A methionine, set between a glycine and a proline in a loop near the N terminus, marked this site on a DUF6690 domain-containing protein from Planctomycetota. The binder was a nanobody of 115 residues.

Target sequence: MRRWPRVSTGMPHPQLQGYRVSLVSGTNLGDVAGSLTYFFNARQQVQRITLRGTTGDPGALASLLASRFHFVRRLTNDPGLVCYESVDSHNRTNGTLKIRTAHTIDASRPYTRFEVDLVIDRPEW

Starting nanobody: QVQLQESGGGLVQPGGSLRLSCAASGSIFDLDDGGWYRQPPGKQREWVATITFFGNTYYADSVKGRFAISRDNAKNTVYLQMNDLKPEDTAVYYCNADDFGESSWGQGTQVTVSS

In silico complex, binder last:
């Protein structure tokens, strides 16, 4: 990857600068296609990570977040929504992964059956 | 694209309070950052407050201690509680929200603080 396109948050406070990476599906149903963005604080440390996209099988993403970022599944009142969360040392939520079945199901596009939304926001990593 | 609708503006006496609401529609997932701006008569639009996805808040110096921003992600709604209102708070208040890097604006709601 050469240099990723630069992005910023749309608010003056906090004003974060970051880089957005386009992801494309390869040959695995677990691949995620969409956009992954890293935002950096003034000390050039990652403060916020966002990912929005589609996948044929969200299980690989969920397993990665559980093992590497200590995400834990939460029960929801919405049967169409699967939610995972992470918490900081004070038990405050600092990450969510939300997974929904895609609104329009296209059998010819098996890699887009699920929509995913990931937000990690850790002001002090 | 997300659509934003503000409500709660009106006429109020100095020292009074108002609560603005900004309801979002057209998004499958929760919004990212939410915020309020205002445009006083004859002046440039200015930032008022921000609330992040997980609830951290930031305020312009002119409103700190008087205004409180909050959000209810289950309703995709951002609120601005405005207390101890002053004539200089008179403005059209605009809701702004990010949805995965795409910024959307409401049409505005008038707040008038006058005797």

Numbering ran sequentially along each chain, without an antibody scheme. The methionine, M11, lay in the target loop from G10 to P14. The rest of the site was largely a face of strands bearing the basic R20, R48, R52 and K98, the acidic D117 and D121, and the hydrophobic V119. All structures and binding outcomes were computed, and none was measured.

## Mutant 1: D99S

Grafting D99S onto the starting design was predicted to loosen its grip on the target. In CDR3, D99 had formed a salt bridge with target R52, and with serine there the complex could not be modelled reliably. A short, neutral side chain probably could not replace that charge pairing. The starting design remained the current lead.

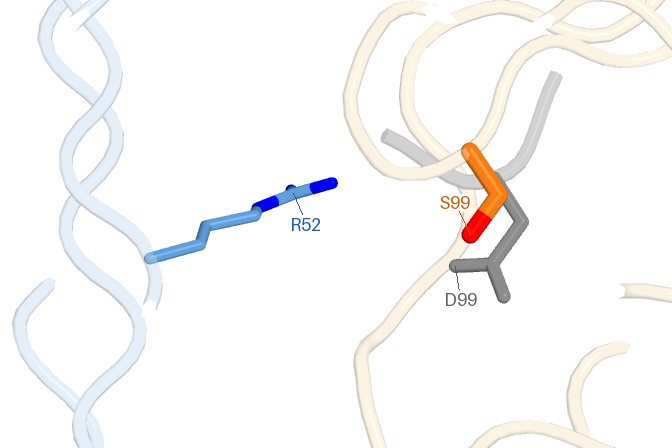
D99S near target R52, with the old side chain in gray, the new one in orange and target residues in blue. Only one of the repeated predictions is pictured each time, with dashes for its possible hydrogen bonds; only those that persist from model to model count as bonds in the text.

## Mutant 2: F100Q

The binder with F100Q was predicted to outbind the current lead. The CDR3 phenylalanine had rested against target R20, S35, T50, L51 and R52. Glutamine kept the R52 contact and hydrogen-bonded to target T50 and D117, with a backbone hydrogen bond to R20. Binder Y37 also gained a bond to the target's G10 backbone. This largely polar patch apparently suited an amide better than a ring, and the swap was kept.

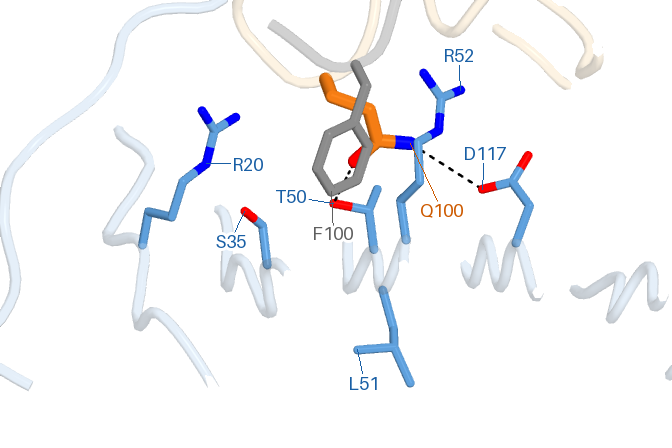
F100Q with target R20, S35, T50, L51, R52 and D117.

## Mutant 3: N56R

N56R left the binder about as potent in the model as the current lead. The CDR2 asparagine had only grazed target P123, whereas arginine lay against it and formed a salt bridge with D121. Elsewhere, binder E102 paired with target R20, while binder F29 left target R52. The new ion pairs may have repaid little more than the cost of shedding water. The swap was dropped.

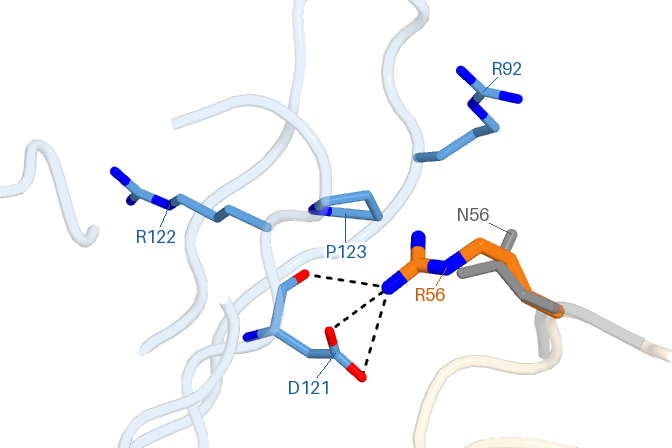
N56R with target R92, D121, R122 and P123.

## Mutant 4: Y58D

Following Y58D, the target was expected to be bound far worse than by the current lead. The CDR2 tyrosine had covered target H13 and P14, but aspartate found no lasting partner. The binder shifted, and its Y37 lost the bond to the target's G10 backbone. A small, charged group was presumably a poor substitute for a broad ring against histidine and proline. The lead stayed unchanged.

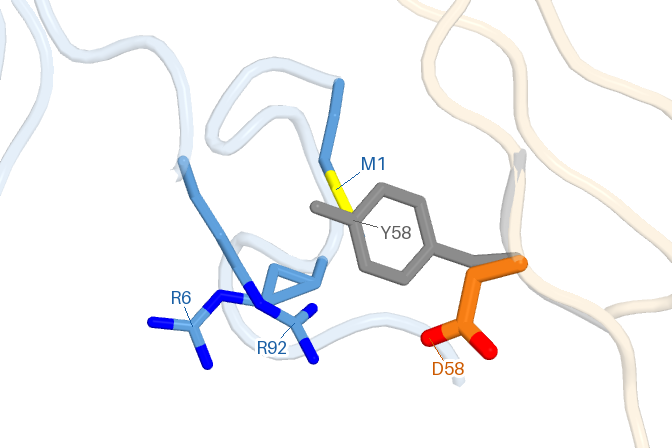
Y58D with target M1, R6 and R92, the old binder laid onto the new pose.

## Mutant 5: F53P/F54H

Introducing F53P/F54H into CDR2 tightened the predicted grip. Proline retained the old contact with target V119 and added R48. Histidine stayed against target T93, N94, G95 and V119, and hydrogen-bonded to T96, where phenylalanine had only made contact. Proline may have stiffened the loop while histidine met a polar surface, but neither swap was tested alone. Both were carried forward.

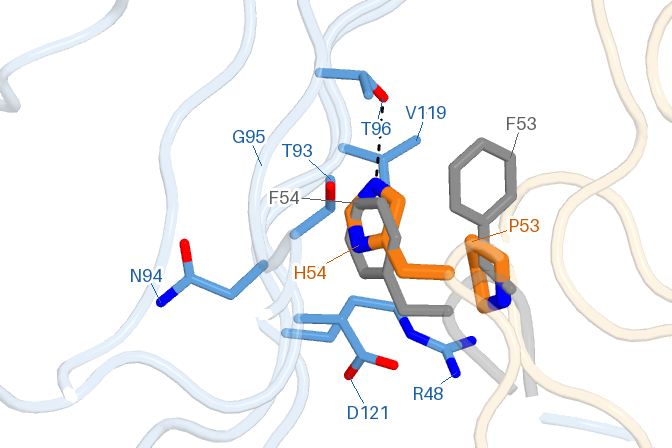
F53P/F54H with target R48, T93, N94, G95, T96, V119 and D121.

## Mutant 6: G34M

The G34M binder surpassed the current lead in computed binding. Like glycine, the CDR1 methionine scarcely reached target M11, so direct contact did not explain the gain. Binder L31, however, settled onto target T96, D117 and V119, while binder I28 and F29 gave up contacts. The larger residue may have acted by reshaping CDR1. This mutant became the current lead.

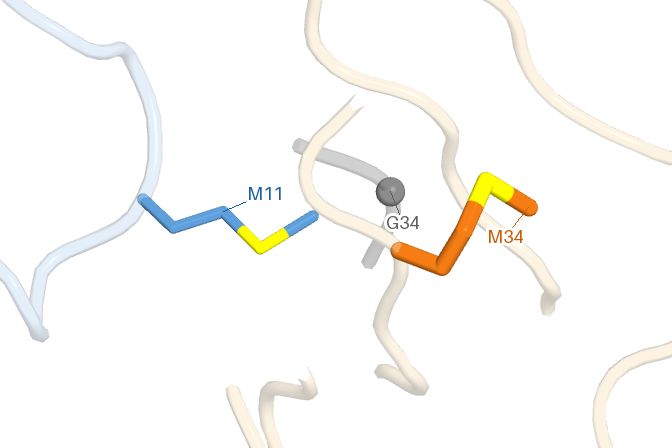
G34M beside target M11.

## Mutant 7: L31A/Y58A

L31A/Y58A rendered the binder far less potent in the prediction. In CDR1, alanine merely skimmed the strands where leucine had pressed on target T96, D117 and V119. In CDR2, the other alanine brushed target H13 and no longer covered P14. Lost nonpolar surface was the likely cause, although the penalty could not be divided between the swaps. Neither was kept.

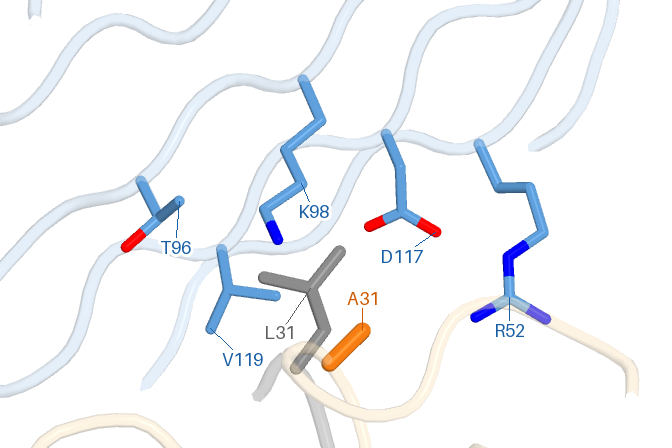
L31A with target R52, T96, K98, D117 and V119.

## Mutant 8: S27D

After S27D, the target was predicted to be held about as well as by the current lead. The CDR1 serine had no persistent contact, whereas aspartate formed a salt bridge with target R100 and a backbone hydrogen bond to K98. At the edge of the interface, water may have competed too well for these bonds to matter. Serine was retained.

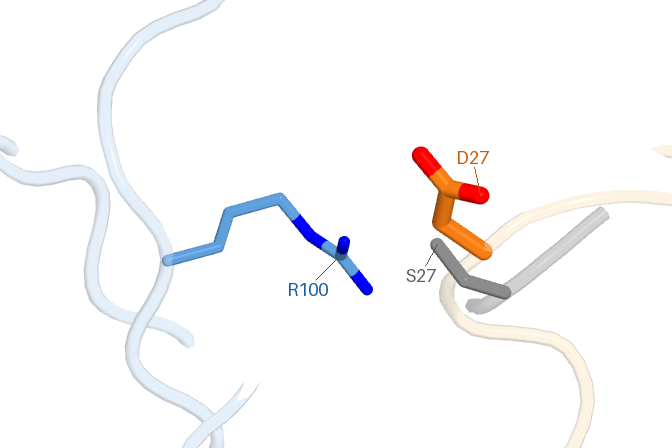
S27D near target R100.

## Mutant 9: D98Y

Placing D98Y in CDR3 greatly weakened the modelled grip. Aspartate had hydrogen-bonded to the target's G10 backbone and nestled against G10 and M11. Tyrosine lay on T9 and G10 without that bond. Binder Q100 also lost packing against target F39 and T50, and binder H54 its bond to target T96. The loop seemed to need a compact hydrogen-bond acceptor here, and the swap was discarded.

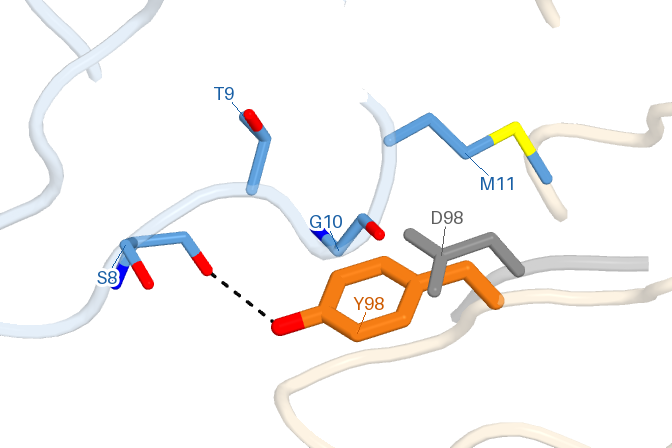
D98Y with target S8, T9, G10 and M11.

## Mutant 10: D33N

The binder with D33N was predicted to fall far short of the current lead. Asparagine in CDR1 still touched target M11, but the salt bridge to R48 became a neutral hydrogen bond. The pose shifted, and binder L31 left its patch as F29 moved onto target R52, K98 and R100. Since the two side chains were nearly the same shape, charge was probably what had anchored the loop. Aspartate stayed.

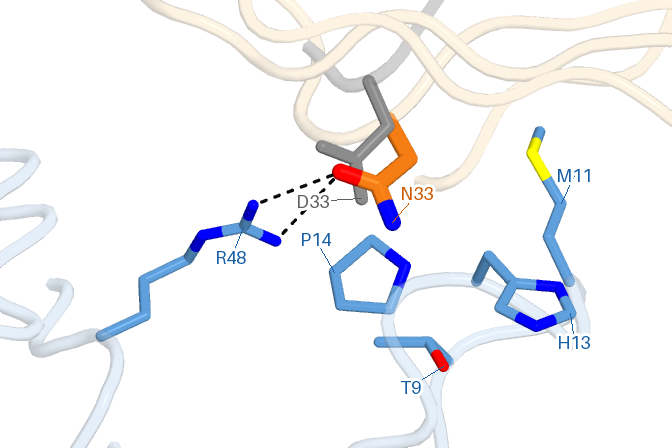
D33N with target T9, M11, H13, P14 and R48.

## Mutant 11: Y58F

Y58F made the binder more potent than the current lead in the calculations. Phenylalanine preserved the contacts with target H13 and P14 and added W125. Binder T52 and N56 also engaged W125, the latter through a hydrogen bond, although binder P53 left target V119. Removing the hydroxyl may have let the tryptophan settle against CDR2. The swap was carried forward.

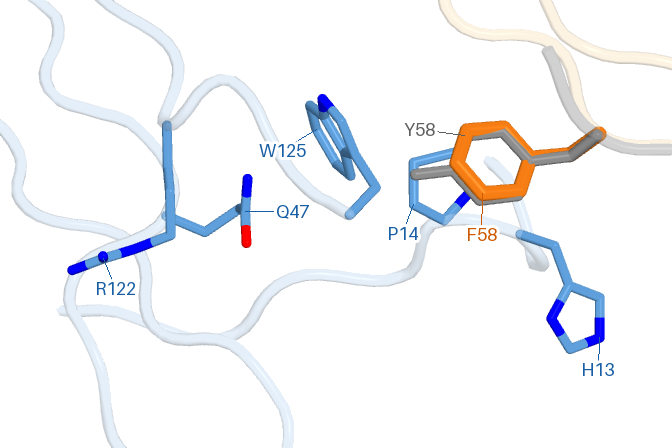
Y58F with target H13, P14, Q47, R122 and W125.

## Mutant 12: G35A

With G35A, the target was expected to be bound less well than by the current lead. The CDR1 glycine had lightly touched target M11, and alanine made no sustained contact. Binder N96 lost its hold on M11, and binder T50 on target P14. Even a methyl group may have disturbed the fit around this loop, so glycine was retained.

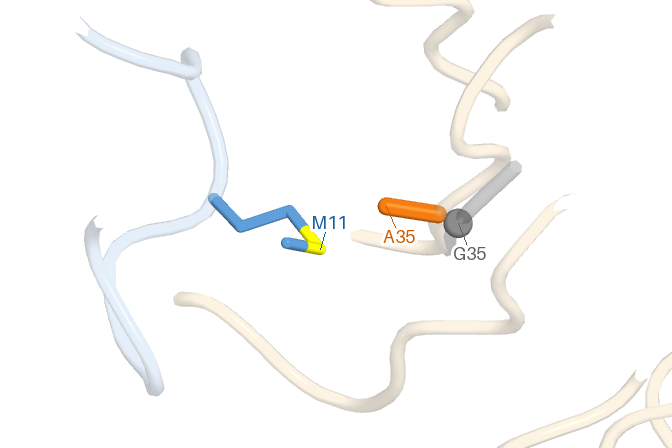
G35A beside target M11.

## Mutant 13: T50D

Grafting T50D onto the current lead sharply loosened its predicted grip. The CDR2 threonine had lain against target M11 and P14 while hydrogen-bonding to the H13 backbone. Aspartate kept that bond and the M11 contact but traded P14 for H13, and binder T52 and N56 lost target W125. Burying a charge among these largely nonpolar neighbours was probably costly. The swap was dropped.

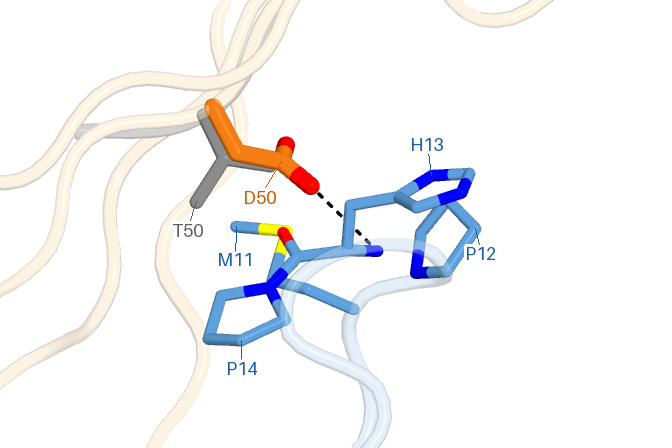
T50D with target M11, P12, H13 and P14.

## Mutant 14: S27K/Q100K

The binder with S27K/Q100K roughly matched the current lead in computed binding. In CDR1, serine had grazed target K98 and R100, while lysine approached the like-charged R52. In CDR3, lysine gave up glutamine's hydrogen bond to target T50 and formed a salt bridge with D117, but it also lay near R52. Attraction and repulsion may have cancelled, though the swaps were not separated. Neither was adopted.

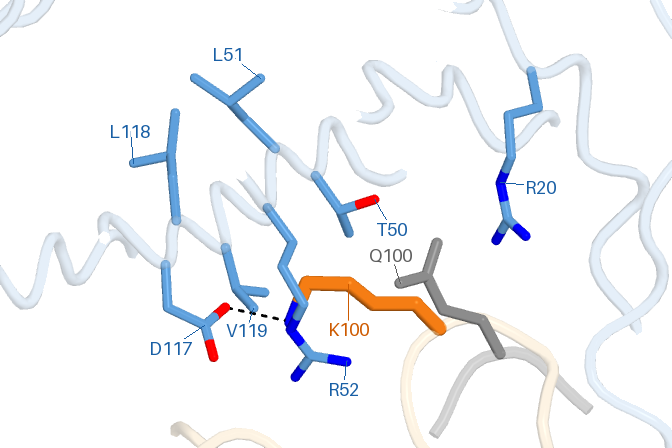
Q100K with target R20, T50, L51, R52, D117, L118 and V119.

## Mutant 15: N96A

N96A left the binder less potent in the model than the current lead. The CDR3 asparagine had rested on target M11, which alanine hardly reached. Binder D33 also lost M11, while binder T50 slipped from target P14 and binder T52 from W125. Shortening the side chain plausibly loosened the enclosure around the methionine. The lead was unchanged.

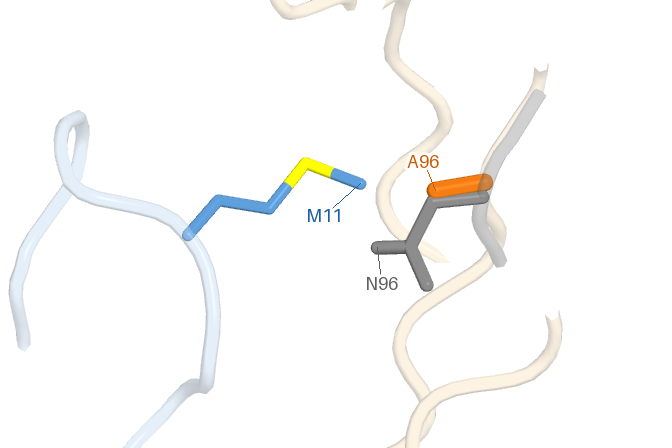
N96A beside target M11.

## Mutant 16: F58W

Following F58W, the target was predicted to be bound about as well as by the current lead. Tryptophan in CDR2 met the same target residues as phenylalanine: H13, P14 and W125. Binder T50 exchanged target P14 for H13, and binder D33 lost M11. The larger ring seemed to fit without offering anything further, so phenylalanine stayed.

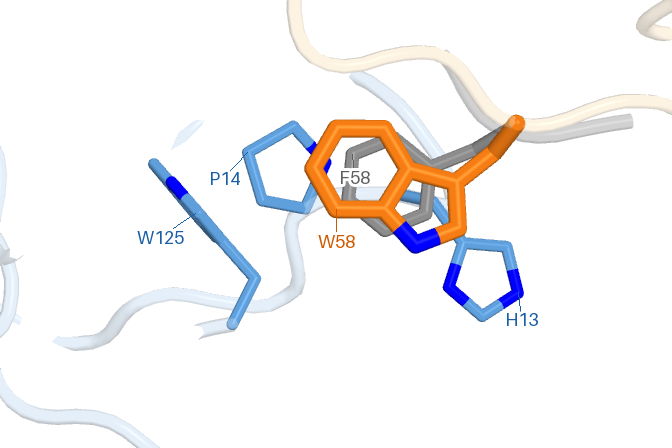
F58W with target H13, P14 and W125.

## What the target wanted

The best design was mutant 11, which carried G34M/F53P/F54H/Y58F/F100Q. It was predicted to bind far better than the starting nanobody, with a confidently modelled interface.

Final nanobody: QVQLQESGGGLVQPGGSLRLSCAASGSIFDLDDMGWYRQPPGKQREWVATITPHGNTFYADSVKGRFAISRDNAKNTVYLQMNDLKPEDTAVYYCNADDQGESSWGQGTQVTVSS

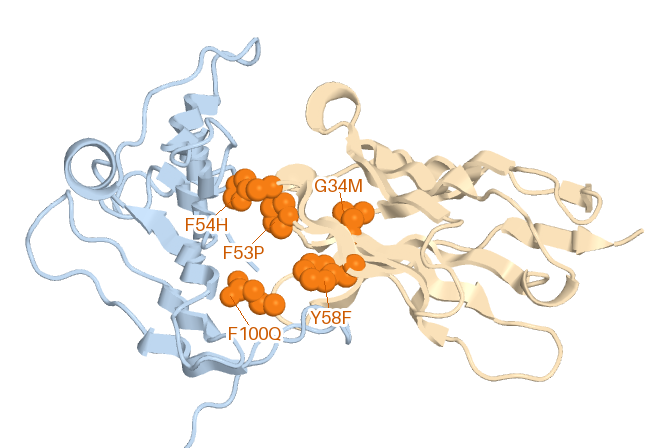
The whole final complex, with the target in pale blue, the binder in pale orange and side chains that differ from the start as orange spheres.

The predictions favored a close fit around the target's G10 to P14 loop. Binder D33, T50, N96 and D98 surrounded M11, with T50 and D98 also bonding to the loop's backbone and framework W47 lying on P12 and H13. Position 35 did better as glycine. Position 58 called for an aromatic ring against target H13, P14 and W125, with phenylalanine or tryptophan preferred to tyrosine.

On the strands, the models favored acidic residues at binder positions 33 and 99, facing target R48 and R52, and a polar side chain such as glutamine at 100. Methionine at 34 helped, probably indirectly, and coincided with binder L31 settling on the strands. Proline at 53 and histidine at 54 were supported only as a pair.

New salt bridges from binder positions 27 and 56 brought no predicted gain. The changes to avoid were neutralizing D33 or D99, placing aspartate at 50 or 58, putting a bulky ring at 98, adding a methyl at 35, and trimming N96, or 31 and 58 together, to alanine.